A glutamate on a helix, clasped by neighbouring serines of a nanobody, marks the site examined here on a GNAT family acetyltransferase from Pseudomonas. All structures and binding outcomes are computed, and none has been tested by experiment.

The target sequence is: MSIAQHLKVSPLGNLDSLMESLRAEGLPYADLHEPERHFFAFHQDDQPVGYVGVEGSTADRLLRSFLIFPSHRGGGLGSEALKSVEALLVGHGVKSLHLLTNTAAPFFERHGFEHRDRAAAPSAIQGTLEFRSLCPATASYMTKRIA

The starting nanobody is: EVQLVESGGGVVQPGGSLRLSCAASGFTISDAGMYWYRQAAGIERELIASIYSSGYINYVDSVKGRFTISRDNSENTMYLQMNSLRAEDTGLYYCARPRDDYPNMNGPLTPENAYWGQGTLVTVSS

Modelled complex:
Amino acid sequence: MSIAQHLKVSPLGNLDSLMESLRAEGLPYADLHEPERHFFAFHQDDQPVGYVGVEGSTADRLLRSFLIFPSHRGGGLGSEALKSVEALLVGHGVKSLHLLTNTAAPFFERHGFEHRDRAAAPSAIQGTLEFRSLCPATASYMTKRIA
Amino acid sequence: EVQLVESGGGVVQPGGSLRLSCAASGFTISDAGMYWYRQAAGIERELIASIYSSGYINYVDSVKGRFTISRDNSENTMYLQMNSLRAEDTGLYYCARPRDDYPNMNGPLTPENAYWGQGTLVTVSS
């Protein structure tokens, strides 16, 4: 067995292309410059294929702004991207990931995330801007212990 | 081919009940997240209820306690039991399922990222 893990994850410094992609996909982009937001790009063979955001500073982190570009969907890159960012975060002492989603809940279920009531989220997660101001009643809170 | 067909809409008086059905084909309903949307005249579609493969269920506050989402796996069908109906519940009701391998978070459901039924009309009037 040989799995060519060509997907590379690297920090973003300039957020302009991320903001454009989030706008085009209808995802929140108003708070990207707020503290404790860290964004990453995924590359396959030196081509950008998507983004992810991680918010917070504790062992509990909010996963946000996760997307794979339309031209790269359907080949399992979403799954590989999620695995790559989880591994990175474990290496930084992160224990659990938390997220809010309505459109991608089935994807995250397949990757070991579980639905929970929002009141059960850690206080640091409940205090995030997404929980407080981007909290449509229909978005599912999901969480996964990664370490 | 994935298809969703809604039925069960009609005219009811305030305080009445209706049961909507969403018959699914081309996939196993218990393996997917399934969504009910509502569209009142002149308003964008709004998500009102969801049921996930795990059995987890979510509702918007305006329907909690009045509407019940469920599924019957032997009939491959999702239901929305609507009780204590109000005039503001009037609208087209759609079922939806996001396409597979769509990891983008919190984006709106569109014709490009989801499968939709044709809608069934619910009118609540005296």

Numbering runs sequentially along each chain and follows no antibody scheme. The glutamate is target Glu109, and the serines are Ser53 and Ser54 of the binder's CDR2. Binder Tyr35 in CDR1 meets target Asn102, while CDR3 lies among the target loops bearing Phe66, Arg73 and Thr103. Each trial makes one substitution in the parent sequence, meaning the best design so far.

The first trial makes p.Asn104Leu in CDR3, where the asparagine hydrogen bonds to target Glu25 and the Ile68 backbone and rests against Leu67. In summary, the change is predicted to be about neutral, and the parent sequence stands. Leucine lies against target Glu25 and Leu27 and adds a backbone hydrogen bond to Ala104, gains that may offset the lost side-chain bonds.

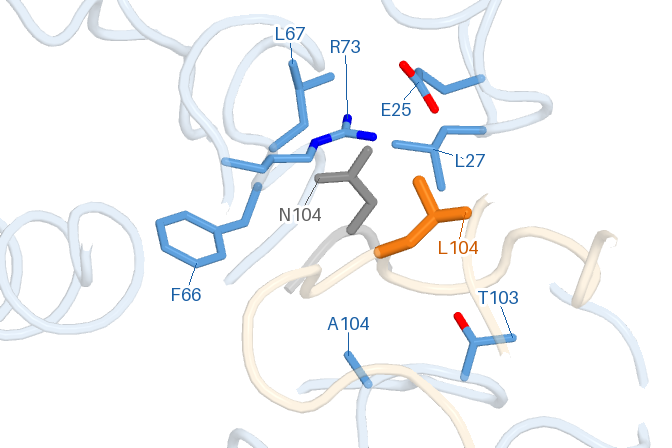
Substitution p.Asn104Leu, with the old side chain in gray, the new in orange, and target residues including Glu25, Leu27 and Ala104 in blue. In every panel, a dashed line is a polar contact in that particular model; some don't hold up in repeat predictions, and the text doesn't count them.

In CDR2, p.Tyr52His replaces a ring that touches target Ala105, His115 and Ser140. The computed verdict is strongly destabilizing for binding. The model cannot place the histidine reliably, so it is only an inference that a smaller, more polar ring covers this surface poorly.

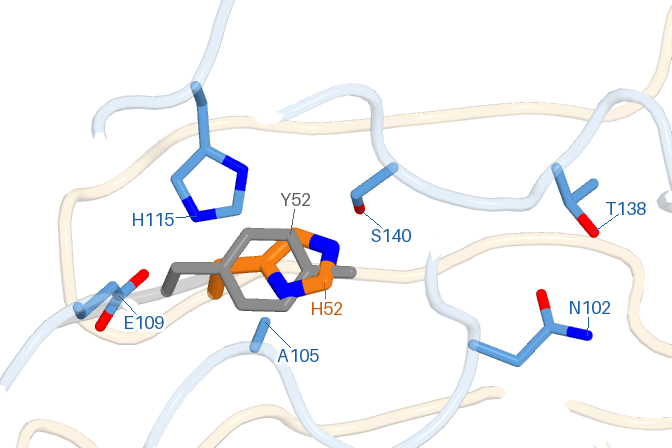
Substitution p.Tyr52His beside target Ala105, His115 and Ser140.

The next trial, p.Tyr102Phe, removes the hydroxyl from a CDR3 tyrosine lying against target Arg73 and Thr103. With this substitution, the nanobody is expected to bind better, and the variant becomes the parent sequence. The ring now occupies a pocket formed by target Phe66, Leu67, Ile68, Ala104, Phe107 and Phe108, while binder Asn104 releases target Leu67 and Ile68. Without a hydroxyl to strip of water, the ring probably enters this nonpolar space more readily.

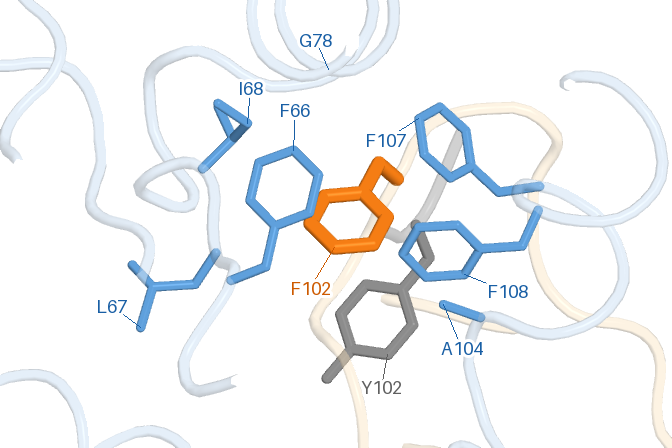
Substitution p.Tyr102Phe with target Phe66, Ile68, Phe107 and Phe108.

Substitution p.Asn104Asp alters the binder amide that still hydrogen bonds to target Glu25. The prediction amounts to a setback. Aspartate touches target Leu27 and bonds to Thr103 through its backbone, but brings a negative charge close to Glu25. Repulsion would explain why it is penalized where uncharged leucine is tolerated.

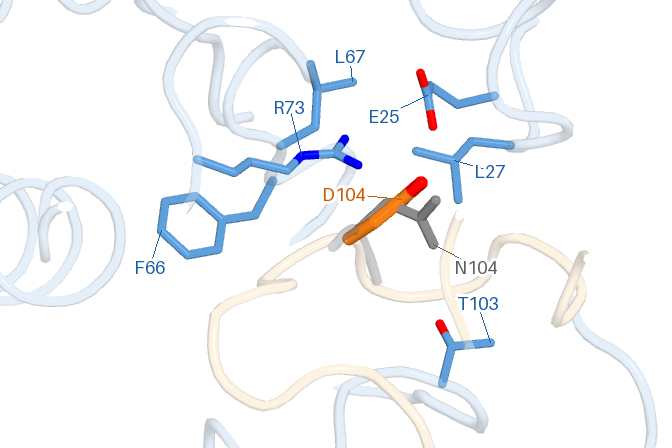
Substitution p.Asn104Asp near target Glu25, Leu27 and Thr103.

One position along, p.Met105Thr replaces a side chain that reaches target Arg64, Phe66, Leu99 and Phe108. The change is judged severely destabilizing for predicted binding. No dependable placement emerges for the threonine, whose short, branched side chain presumably cannot fill the space that methionine does.

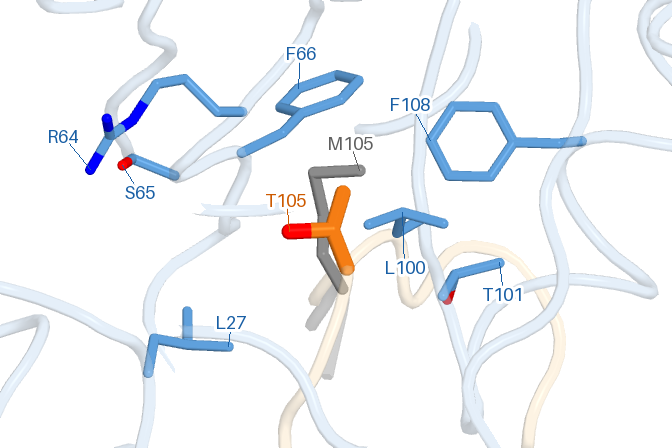
Substitution p.Met105Thr with target Arg64, Phe66 and Phe108.

Substitution p.Gly107Asn adds a side chain where the CDR3 backbone hydrogen bonds to target Thr103. If it is made, the nanobody is predicted to bind worse. Asparagine only grazes target Glu25, Gly26, Leu27 and Thr103, and the backbone bond disappears, as does the contact of binder Leu47 with target Asn102. The loop may need glycine's small size or flexibility to approach closely.

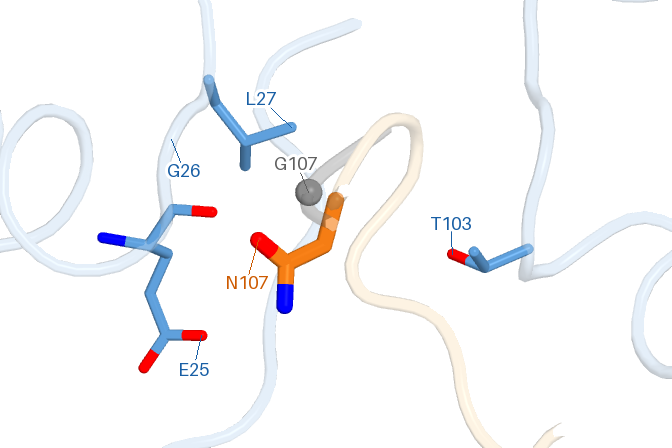
Substitution p.Gly107Asn near target Glu25, Gly26, Leu27 and Thr103.

Back in CDR2, p.Tyr56Met exchanges a ring resting on target His115 for a flexible chain. The modelled result is a large setback. Methionine still touches His115, so the contacts alone do not explain the loss, although a flat ring may suit the histidine better.

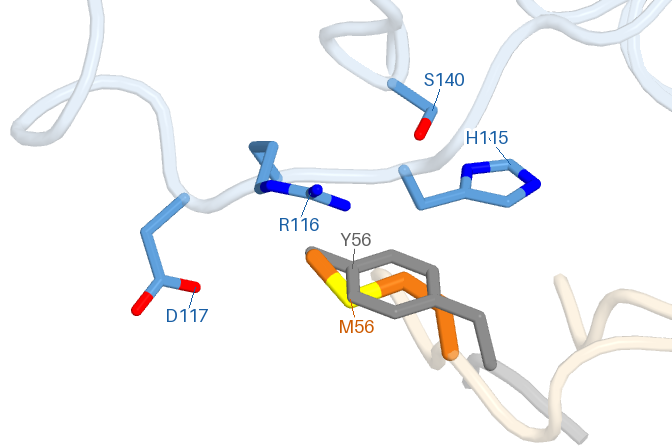
Substitution p.Tyr56Met beside target His115, Arg116 and Ser140.

Substitution p.Pro103Tyr replaces a CDR3 proline that, in the current parent sequence, leans on target Thr103. The computed verdict is strongly stabilizing for binding, and the tyrosine is carried forward alongside binder Phe102. It lies against target Arg73, and its backbone hydrogen bonds to Arg73 and the Ile68 backbone. Binder Met105 also gains contact with target Leu27, and binder Asn106 a hydrogen bond to target Thr101. Removing proline frees a backbone amide and relaxes the loop, which may matter as much as the new ring.

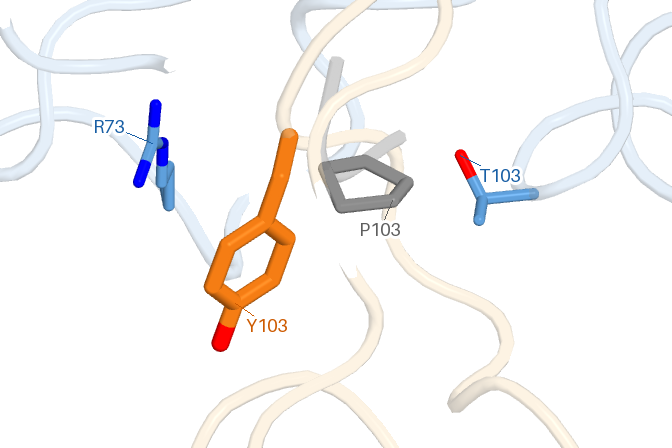
Substitution p.Pro103Tyr with target Arg73 and Thr103.

In CDR2, p.Asn58Gln lengthens an amide that hydrogen bonds to the backbone of target Thr138. With this change, weaker binding is expected. Glutamine keeps the bond and reaches target Ser140, but binder Met105 loses target Leu27 and binder Asn106 loses target Thr101. The extra length may shift how the nanobody sits, at a cost to CDR3.

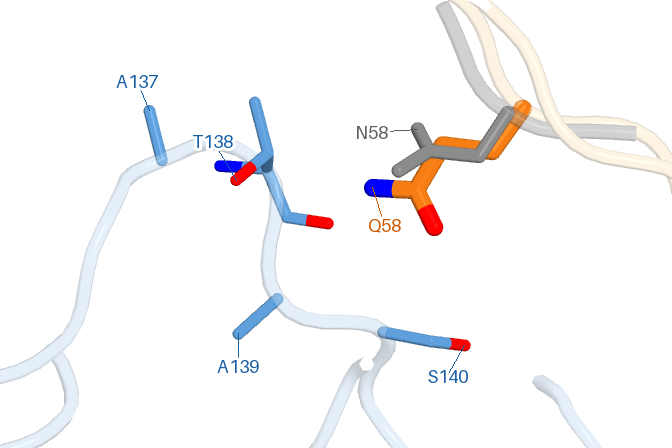
Substitution p.Asn58Gln beside target Thr138, Ala139 and Ser140.

Substitution p.Tyr56Thr puts a small, branched residue in place of the binder ring on target His115. In summary, it is a large predicted setback. Threonine retains that contact, and binder Asp100 gains a salt bridge to target Arg110, but binder Phe102 parts from target Phe66 and Leu67. A hydroxyl without the ring appears insufficient.

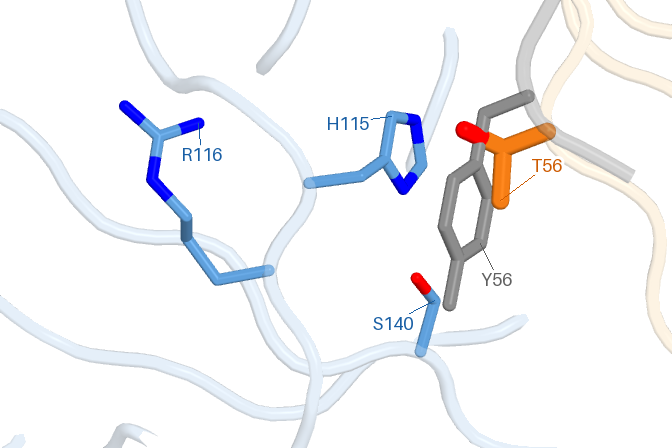
Substitution p.Tyr56Thr near target His115, Arg116 and Ser140.

With p.Tyr56Ala, the same partner of target His115 is trimmed to a methyl group. The verdict is sharply destabilizing for modelled binding. Alanine also touches the histidine, while binder Asn106 loses hydrogen bonds to target Thr101 and the Thr103 backbone. Since methionine, threonine and alanine all keep the contact and all fare badly, the broad aromatic face is probably what counts.

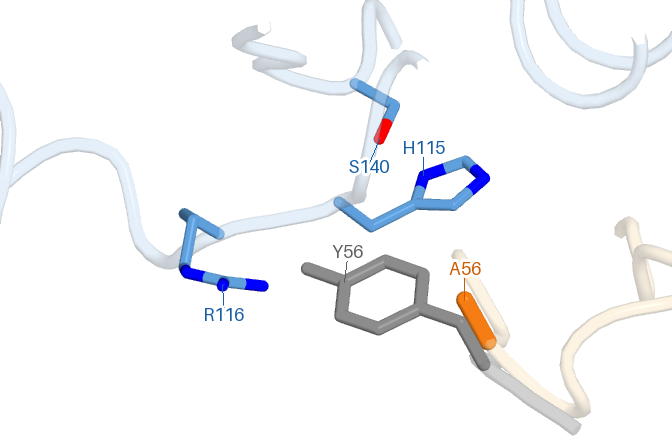
Substitution p.Tyr56Ala with target His115, Arg116 and Ser140.

Substitution p.Glu112Asp shortens a CDR3 residue that has no persistent contact with the target. If it is made, the nanobody is predicted to bind less well. Aspartate likewise finds no stable partner there, yet binder Met105 loses target Leu27 and the hydrogen bonds of binder Asn106 rearrange. No direct contact explains the result, though an effect on loop shape is plausible.

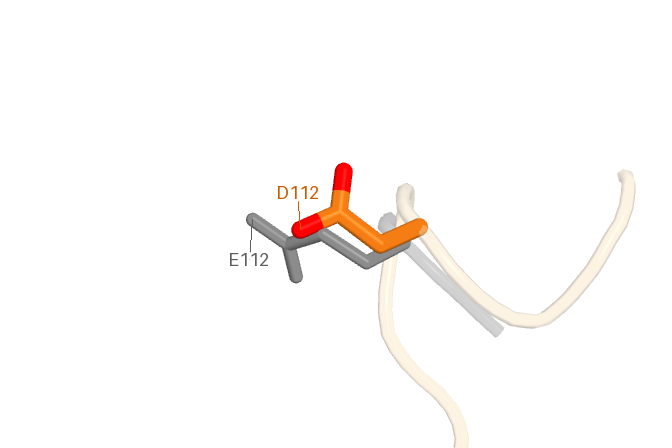
Substitution p.Glu112Asp, with no target residue near enough to be drawn.

Substitution p.Phe102Gly removes the binder ring enclosed by target Phe66, Leu67, Ile68, Gly78, Ala104, Phe107 and Phe108. The computed outcome is a major setback. Glycine makes no lasting contact, and binder Tyr103 moves onto target Ile68, Gly78 and Phe107, giving up its backbone bond to Arg73. The neighbouring ring seems a poor stand-in for the missing one.

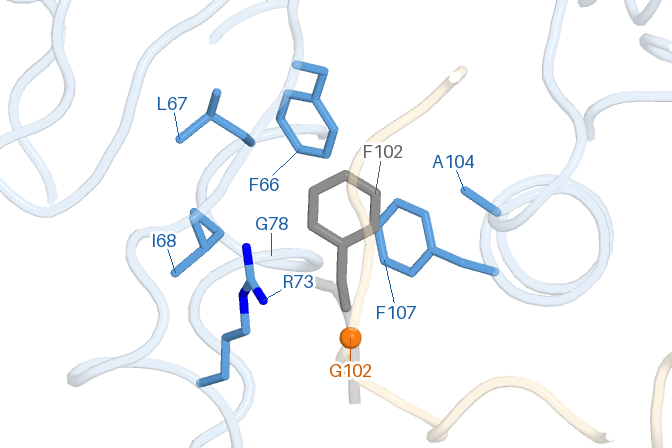
Substitution p.Phe102Gly with target Phe66, Ile68, Gly78 and Phe107.

Substitution p.Phe102Trp instead enlarges the ring that sits in this nonpolar pocket. The change is judged strongly destabilizing for predicted binding. Tryptophan lies against target Arg73 and Thr103, much like the original tyrosine, and hydrogen bonds to Thr103, while binder Tyr103 loses its backbone bonds to target Ile68 and Arg73. The indole is probably too bulky for the pocket.

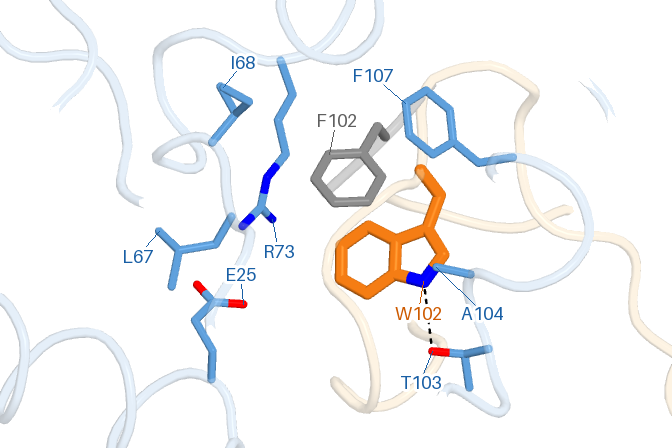
Substitution p.Phe102Trp near target Ile68, Arg73 and Thr103.

Substitution p.Met105Gln introduces a polar chain of similar length where methionine contacts target Leu27, Arg64, Phe66, Leu99 and Phe108. With it, the nanobody is expected to bind far worse. Glutamine hydrogen bonds to the backbones of target Leu63, Ser65, Phe66 and Leu100, but binder Phe102 loses target Phe66, Leu67 and Ile68. The new bonds apparently cannot repay the lost nonpolar packing. Together with the threonine result, this suggests that the position favors a chain both long and hydrophobic.

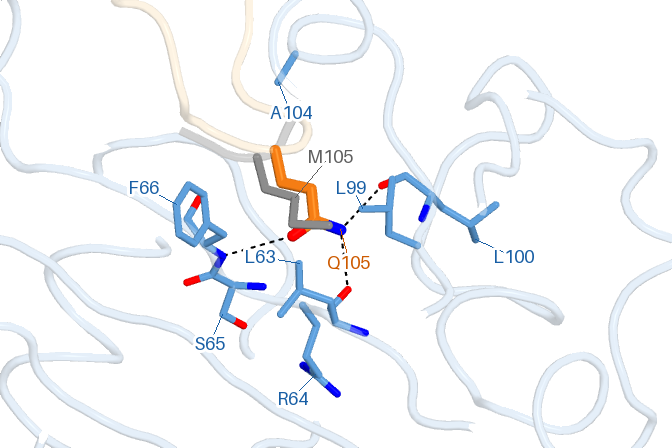
Substitution p.Met105Gln among target Leu63, Ser65, Phe66 and Leu100.

The best design overall is p.Tyr102Phe/p.Pro103Tyr, which has a confidently modelled interface and is predicted to bind far better than the starting nanobody. Its sequence is: EVQLVESGGGVVQPGGSLRLSCAASGFTISDAGMYWYRQAAGIERELIASIYSSGYINYVDSVKGRFTISRDNSENTMYLQMNSLRAEDTGLYYCARPRDDFYNMNGPLTPENAYWGQGTLVTVSS

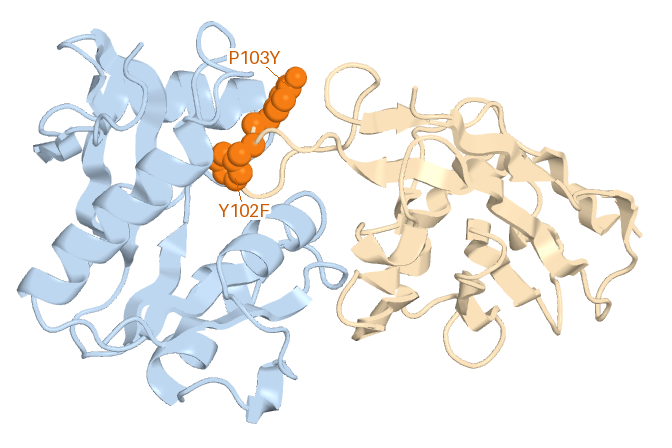
The final complex, with the target in pale blue, the binder in pale orange, and the side chains of p.Tyr102Phe/p.Pro103Tyr as orange spheres.

The predictions favor a binder whose CDR3 fills the nonpolar space around target Phe66, Phe107 and Phe108, using phenylalanine at position 102 and methionine at 105. Between them, tyrosine is preferred to proline at 103, with its backbone bonded to target Ile68 and Arg73. Binder position 104 suits an uncharged residue and 107 a glycine, flanking the hydrogen bonds of Asn106. In CDR2, the models favor tyrosines at 52 and 56 against target His115 and the shorter amide at 58, while the binder serines holding target Glu109 persist but remain untested. They disfavor a negative charge near target Glu25, polar replacements at binder 105, a hydroxylated, larger or missing ring at 102, and loss of either of those CDR2 tyrosines. Even conservative substitutions away from the contact surface can carry a predicted cost, and added hydrogen bonds need not compensate for lost hydrophobic fit.